# Where a Three-Helix Grip Meets a Cyclic Nucleotide-Binding Domain

The surface covered here is mostly greasy: a helix lined with aliphatic side chains, flanked by strands and loops that add aromatic and aliphatic residues, with a few charged groups among them. It belongs to a cyclic nucleotide-binding domain-containing protein from a Hyphomicrobiaceae bacterium. The binder is a small helical protein of 88 residues.

Target sequence: MIDAAEAQKVLEKAELFSGLSNDSIAAIAKLAKTKNYEEGDDVYKLGDAADAVFVVVSGRVRFSLGVGNRASTAQSIMEAGETFGWAALTGEAPRRVATASCLEDTTMLEISGSDLTGYFETDTASGYAVMRKLADRISRDLLSALTT

Starting binder sequence: SFSIDRFVLNGFLIFAKQLAAEKGDPKLEKLLNEVRKVIEEAVKKDELSNEVLKKVLKLAKKYVKKGVSKKDASRVFNTVEKLFLIFP

On the target, I138, L142 and L146 supply the greasy helix. L46, L65 and V67 sit in loops, F63 in a strand, and W86 in a helix. The starting binder meets them with helices 1, 3 and 4 and with both chain ends, while helix 2 has no steady contact.

Every structure and every verdict below is computed; nobody has measured this binding in a laboratory.

The starting binder is the first baseline. A mutant that is predicted to improve on it becomes the next baseline. Try answering each question before reading on.

## Helices 1 and 4 against the greasy helix

Would I4V plus F15V, both in the binder's helix 1, be a gain or a loss for binding to the target?

A loss, by prediction, so the baseline stays. In the baseline, I4 packs against the target's A87, and F15 only grazes L146. In the mutant, V15 packs properly on L146, but V4 has just a light touch on T90. Valine is smaller than isoleucine, which may explain the weaker contact at position 4. With two replacements made together, the loss can't be pinned on either.

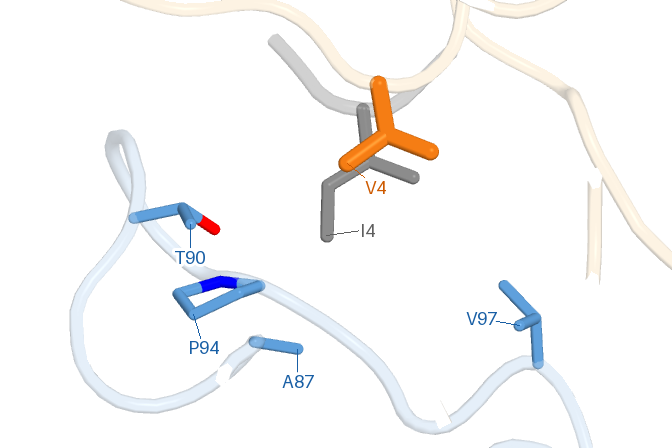
I4V in close-up, with the old side chain in gray, the new one in orange and target residues A87, T90, P94 and V97 in blue. The close-ups each come from a single predicted structure, whose polar contacts are dashed; some don't hold up in repeat predictions, and the text doesn't count them.

Is L85S, in the binder's helix 4, a neutral change as far as binding goes?

No, it's predicted to be detrimental, and the baseline is kept. L85 packs on the target's L65 and A74, and S85 only brushes the same two residues. Nearby, K82 picks up T73 and L83 picks up A145, without rescuing the mutant. Serine is small and polar, so it probably makes a poor partner for this greasy spot. This replacement was made alone, so the inference is fairly clean.

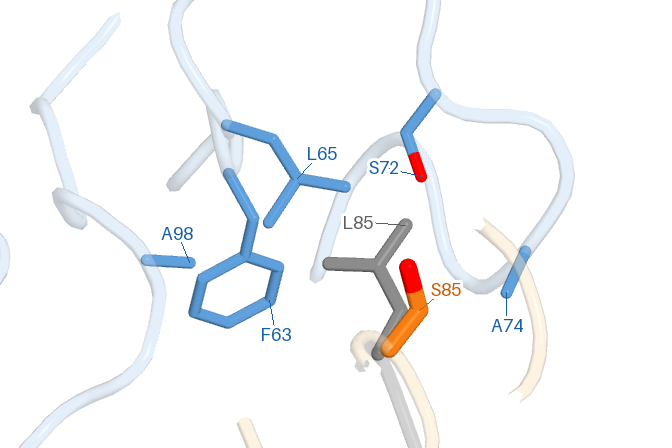
L85S in close-up, with target residues F63, L65, S72, A74 and A98.

How does K30E, in the binder's helix 2, alter the way the binder recognises the target?

Recognition is predicted to stay about the same, and the baseline does not change. Neither K30 nor E30 has a steady contact with the target. The replacement reverses a charge, but apparently too far from the interface to matter.

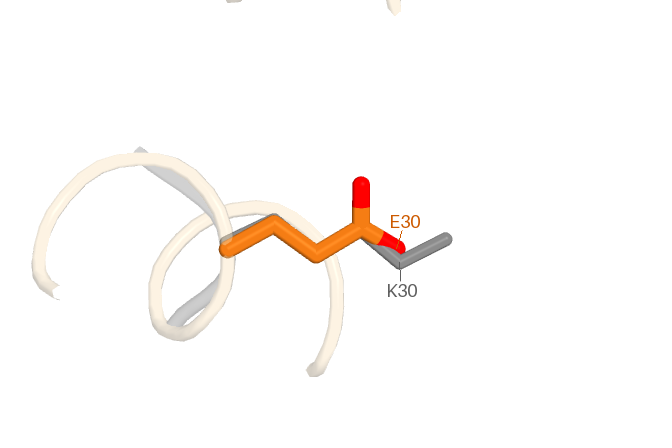
K30E in close-up, with no target residue close enough to be drawn.

Would S49D in helix 3 plus L85F in helix 4 be a gain or a loss for binding to the target?

A loss, according to the model, and the baseline holds. At position 49, serine and aspartate alike only skim the target's L46. At position 85, phenylalanine keeps L65 and A74 and adds F63, Q75 and A98, while E81 gains a hydrogen bond to S72. On paper that is a richer interface, so the contacts don't explain the result. Nor can the pair be separated.

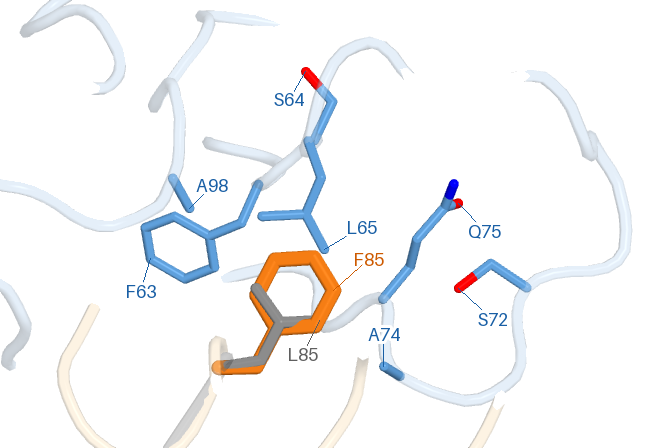
L85F in close-up, with target residues F63, S64, L65, S72, A74, Q75 and A98.

Is the pair F7A, in helix 1, and I86F, in helix 4, a neutral change as far as binding goes?

No, it's predicted to be strongly detrimental, and the baseline remains. F7 packs on the target's I138 and L142, and I86 packs on those two and on D141. The mutant's contacts could not be modelled with confidence, so there is no reliable picture of what replaces them. Alanine is far smaller than phenylalanine and may leave the greasy helix poorly covered, but the share owed to each replacement is unknown.

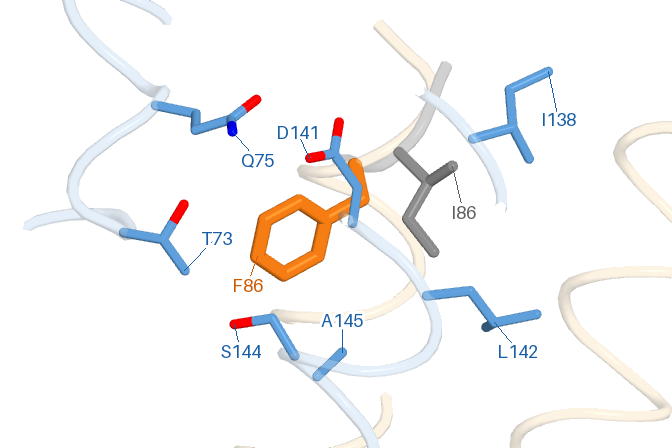
I86F in close-up, with target residues T73, Q75, I138, D141, L142, S144 and A145.

## The chain ends and the outer faces

How does F7M in helix 1, combined with P88S at the binder's last residue, alter the way the binder recognises the target?

Recognition is predicted to worsen, and the baseline stands. F7 packs on I138 and L142, while M7 has only a faint contact with I138. S88 still packs on F63 and keeps its backbone hydrogen bond with G85, but loses the packing on W86 and the backbone hydrogen bond to Y44. New contacts from R75 to T148 and from T79 to the backbone of A145 don't make up the difference. The weaker hold of M7, which lacks an aromatic ring, is a plausible contributor, though the pair leaves this open.

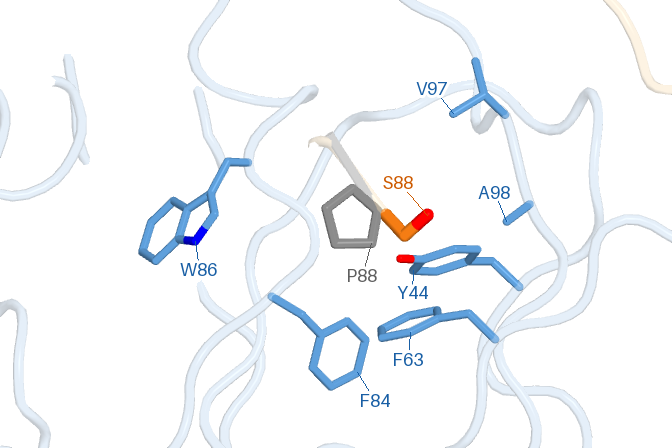
P88S in close-up, with target residues Y44, F63, F84, W86, V97 and A98.

Would F2M in the opening loop plus L57F in helix 3 be a gain or a loss for binding to the target?

A loss is expected, and the baseline is unchanged. F2 packs on the target's T90, but M2 has no steady partner. Position 57 goes the other way: leucine barely reaches V67, and the larger phenylalanine packs on it. Perhaps the contact won at V67 is worth less than the one given up at T90, but the two effects were not tested apart.

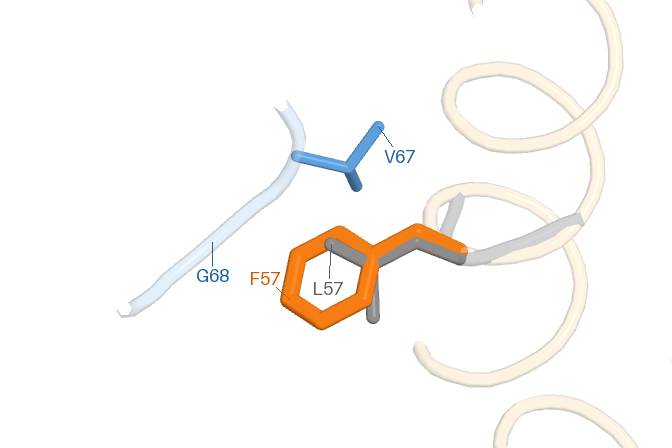
L57F in close-up, with target residues V67 and G68.

Is K82W, in the binder's helix 4, a neutral change as far as binding goes?

No, it's predicted to be detrimental, so the baseline carries on. K82 packs on the target's A74, A145 and T148. W82 keeps A145 but exchanges the other two for Q75 and S144. Tryptophan is much bulkier than lysine and carries no charge, so it may settle less comfortably here. The contacts show a shift more than an obvious deficit.

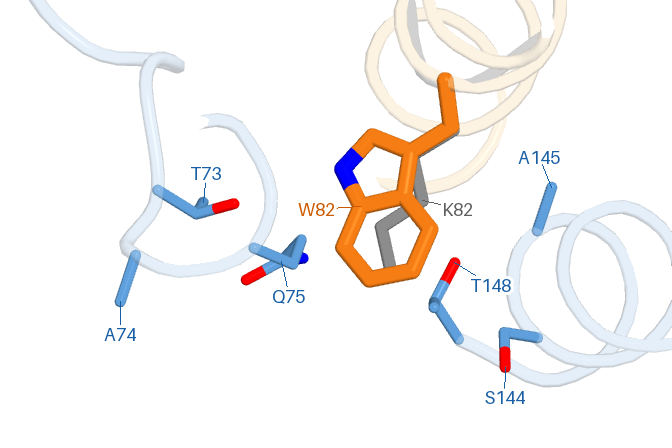
K82W in close-up, with target residues T73, A74, Q75, S144, A145 and T148.

How does R6E, in the binder's helix 1, alter the way the binder recognises the target?

Recognition is predicted to be essentially unchanged, and the baseline stays put. Neither R6 nor E6 has a steady contact with the target, so the reversed charge probably has little to act on. Elsewhere, E81 forms a hydrogen bond to S72 and F84 packs on V97, with no clear benefit in the prediction.

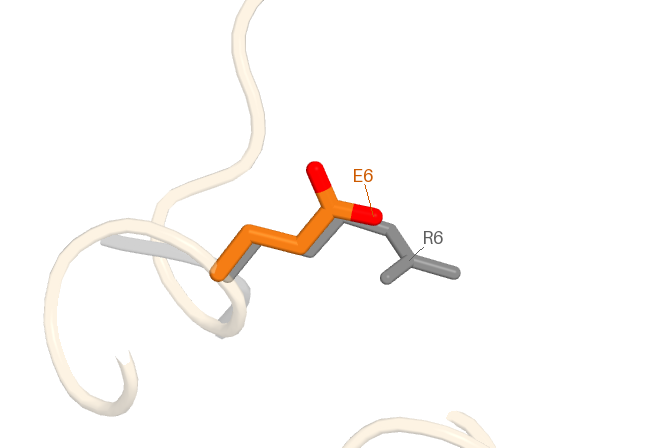
R6E in close-up, with no target residue close enough to be drawn.

## Helix 2 and the loop leading into helix 3

Would I39L, in the binder's helix 2, be a gain or a loss for binding to the target?

A gain, the model predicts, and this mutant becomes the baseline. Position 39 has no steady target contact before or after, so any benefit must be indirect. Elsewhere, the binder's D46 now forms a salt bridge with the target's R95, along with a backbone hydrogen bond to it. I4 moves its packing from A87 to V97, and N50 loses its hydrogen bond to the backbone of L65. The pairing of opposite charges at R95 may account for the gain, but the contacts don't show how a change in helix 2 brings it about.

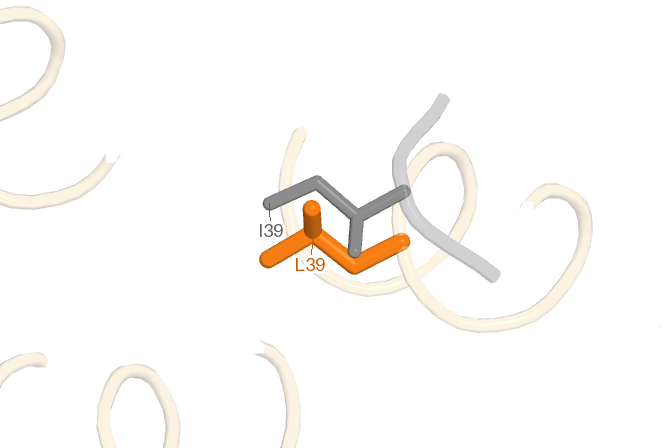
I39L in close-up, with no target residue close enough to be drawn.

Is the pair D5L, in helix 1, and L48T, in the loop before helix 3, a neutral change as far as binding goes?

No, it's predicted to be beneficial, and the pair joins I39L in the new baseline. Position 5 has no steady target contact with either residue. L48 packs on the target's L46 and R95, and the smaller T48 keeps only L46. Around them, N50 regains its hydrogen bond to the backbone of L65, L57 packs on V67 and F84 packs on L65, while E81 lets go of L65. These gains in and near helix 3 may be what helps, but neither replacement can claim them alone.

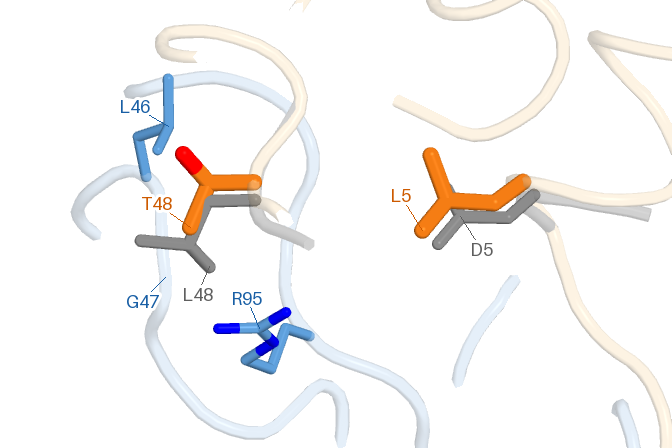
L48T and D5L in close-up, with target residues L46, G47 and R95.

How does E47N, in the same loop, alter the way the binder recognises the target?

Recognition is predicted to hold steady, and the baseline is retained. E47 has a light contact with the target's R95, and N47 has none. S1 gains a hydrogen bond to E92 and L85 packs on Q75, while K54 loses V67. With D46 already pairing with R95 in the baseline, the faint contribution from E47 may be dispensable.

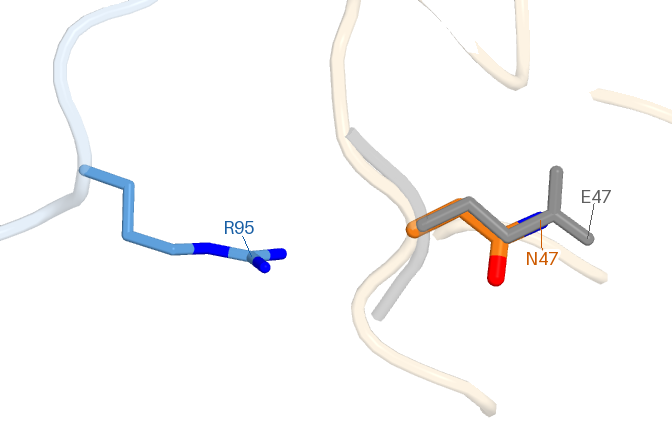
E47N in close-up, with target residue R95.

## Back across helices 1, 3 and 4

Would I14F in helix 1 plus S49L in helix 3 be a gain or a loss for binding to the target?

A large loss, by prediction, and the baseline stays. F14 packs on the target's L146 just as I14 does. In the current baseline, S49 packs on V97 and also hydrogen-bonds to its backbone; L49 keeps only the packing. I4 loses P94, and F84 loses both L65 and V97, although E81 regains L65. Leucine's side chain cannot form a hydrogen bond, which may be part of the cost, but the two replacements came together.

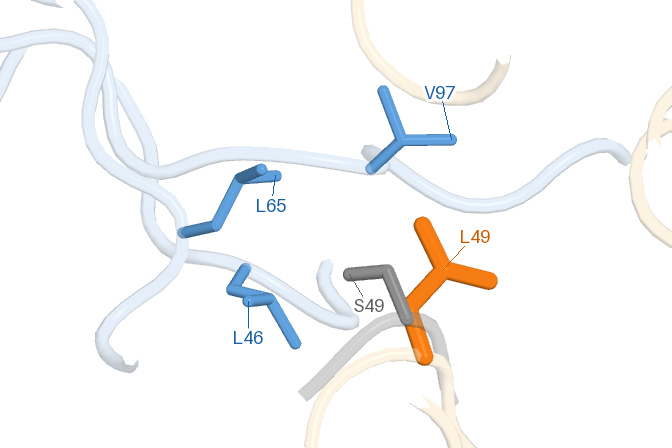
S49L in close-up, with target residues L46, L65 and V97.

Is I86K, in the binder's helix 4, a neutral change as far as binding goes?

No, it's predicted to be severely detrimental, and the baseline is kept. I86 packs on I138, D141 and L142, and its backbone hydrogen-bonds to W86. K86 keeps only D141. Lysine's positive charge might seem welcome beside that acidic residue, yet it apparently doesn't repay the lost greasy contacts. Here the replacement stands alone, which makes this a strong clue about the position.

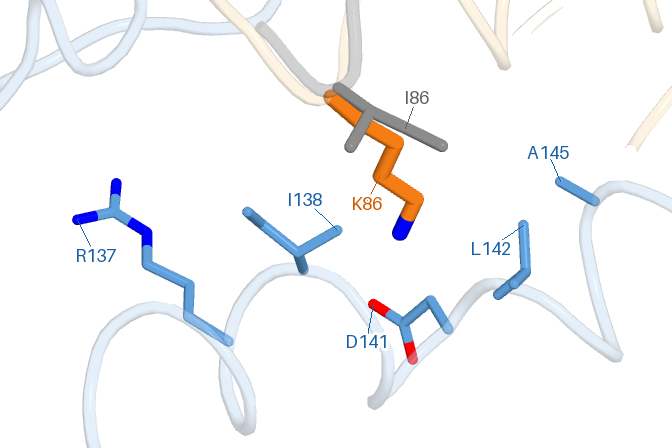
I86K in close-up, with target residues R137, I138, D141, L142 and A145.

How does N78M, also in helix 4, alter the way the binder recognises the target?

Recognition is predicted to be much the same, and the baseline does not move. N78 has no steady contact, and M78 manages only a glancing one with the target's S72. A longer, greasier side chain probably gains little from so slight a touch.

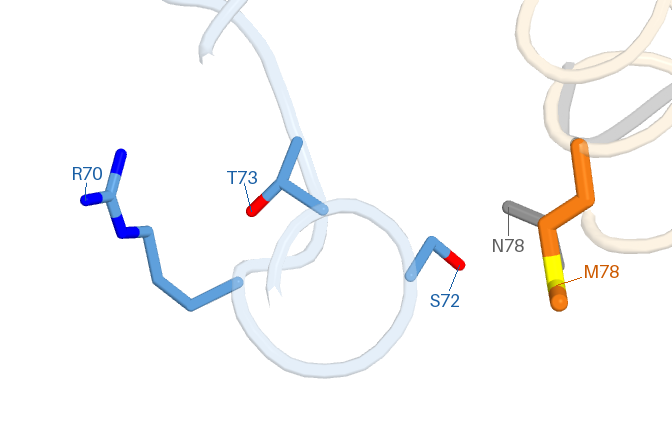
N78M in close-up, with target residues R70, S72 and T73.

Would K54P in helix 3 plus E81D in helix 4 be a gain or a loss for binding to the target?

A large loss is predicted, and the baseline survives. K54 packs on the target's V67, and P54 has no steady contact. D81 packs on L65, which E81 merely grazes. The damage spreads through helix 3: S49 loses its packing on V97, N50 its hydrogen bond to the backbone of L65, and L57 its packing on V67. Proline generally fits poorly inside a helix, so it is a reasonable suspect, though E81D was never tested separately.

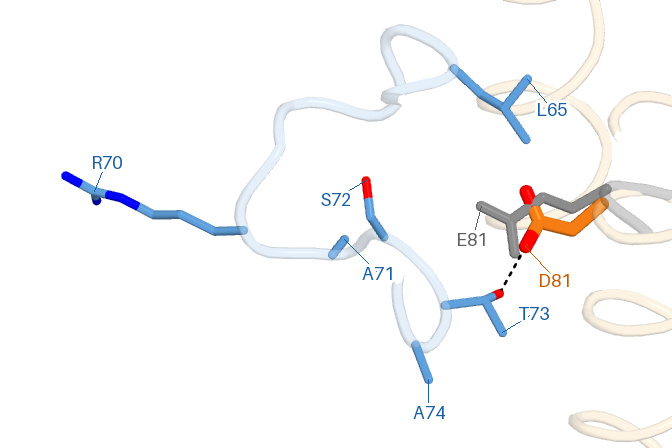
E81D in close-up, with target residues L65, R70, A71, S72, T73 and A74.

Is P88K, at the binder's last residue, a neutral change as far as binding goes?

Yes, neutral by prediction, so the baseline is not replaced. K88 keeps its packing on F63 and its backbone hydrogen bond with G85, but gives up W86 and the backbone hydrogen bond to Y44. It adds packing on S76 and M78, and lies near R137, which has the same charge. Alongside, I86 loses its backbone hydrogen bond to W86, and F87 trades I138 for V97. The new packing may roughly offset what is lost.

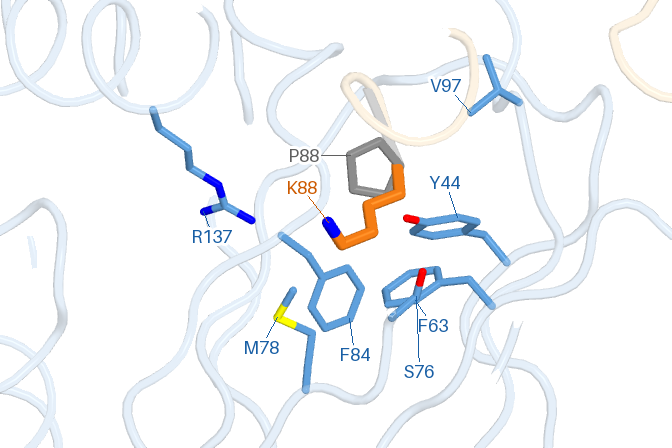
P88K in close-up, with target residues Y44, F63, S76, M78, F84, V97 and R137.

## The finished interface

The best design overall is the one carrying I39L, D5L and L48T, and it is predicted to bind far better than the starting binder.

Final binder sequence: SFSILRFVLNGFLIFAKQLAAEKGDPKLEKLLNEVRKVLEEAVKKDETSNEVLKKVLKLAKKYVKKGVSKKDASRVFNTVEKLFLIFP

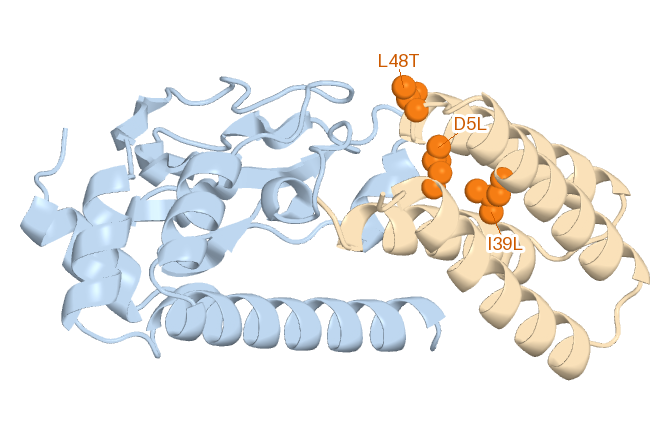
The whole final complex, with the target in pale blue, the binder in pale orange and the side chains that differ from the start as orange spheres.

## What this target wants from a binder

The predictions favor greasy side chains over the target's I138 and L142. I86 is the clearest case: lysine there is heavily penalised on its own. F7 covers the same patch, and both mutants that shrink it or remove its ring do worse, though always with a partner replacement. Close by, I14 packs on L146.

Around L65, leucine at position 85 is favored. Serine loses on its own, and phenylalanine loses in a pair despite its extra contacts, so more contact is not automatically better. At position 82, lysine is preferred to tryptophan.

Helix 3 calls for a mix. L53 and L57 offer greasy packing to V67, while N50 and S49 hydrogen-bond to the backbones of L65 and V97. A small polar residue looks sensible at position 49, since leucine and aspartate both appear in losing pairs. Proline at position 54 is best avoided, with the caution that it too was tested in a pair. Just before this helix, an acidic residue at position 46 suits the target's R95, though that position itself was never varied.

At the chain ends, F2 packs on T90 and is worth keeping, on paired evidence only. Position 88 tolerates lysine, so its proline is not essential in the model.

Positions 6, 30, 47 and 78 accept the replacements tried with little predicted effect, which leaves some room there for other design needs. Position 39 is a reminder that a residue without target contact can still matter: leucine there is favored for reasons the contacts only partly reveal.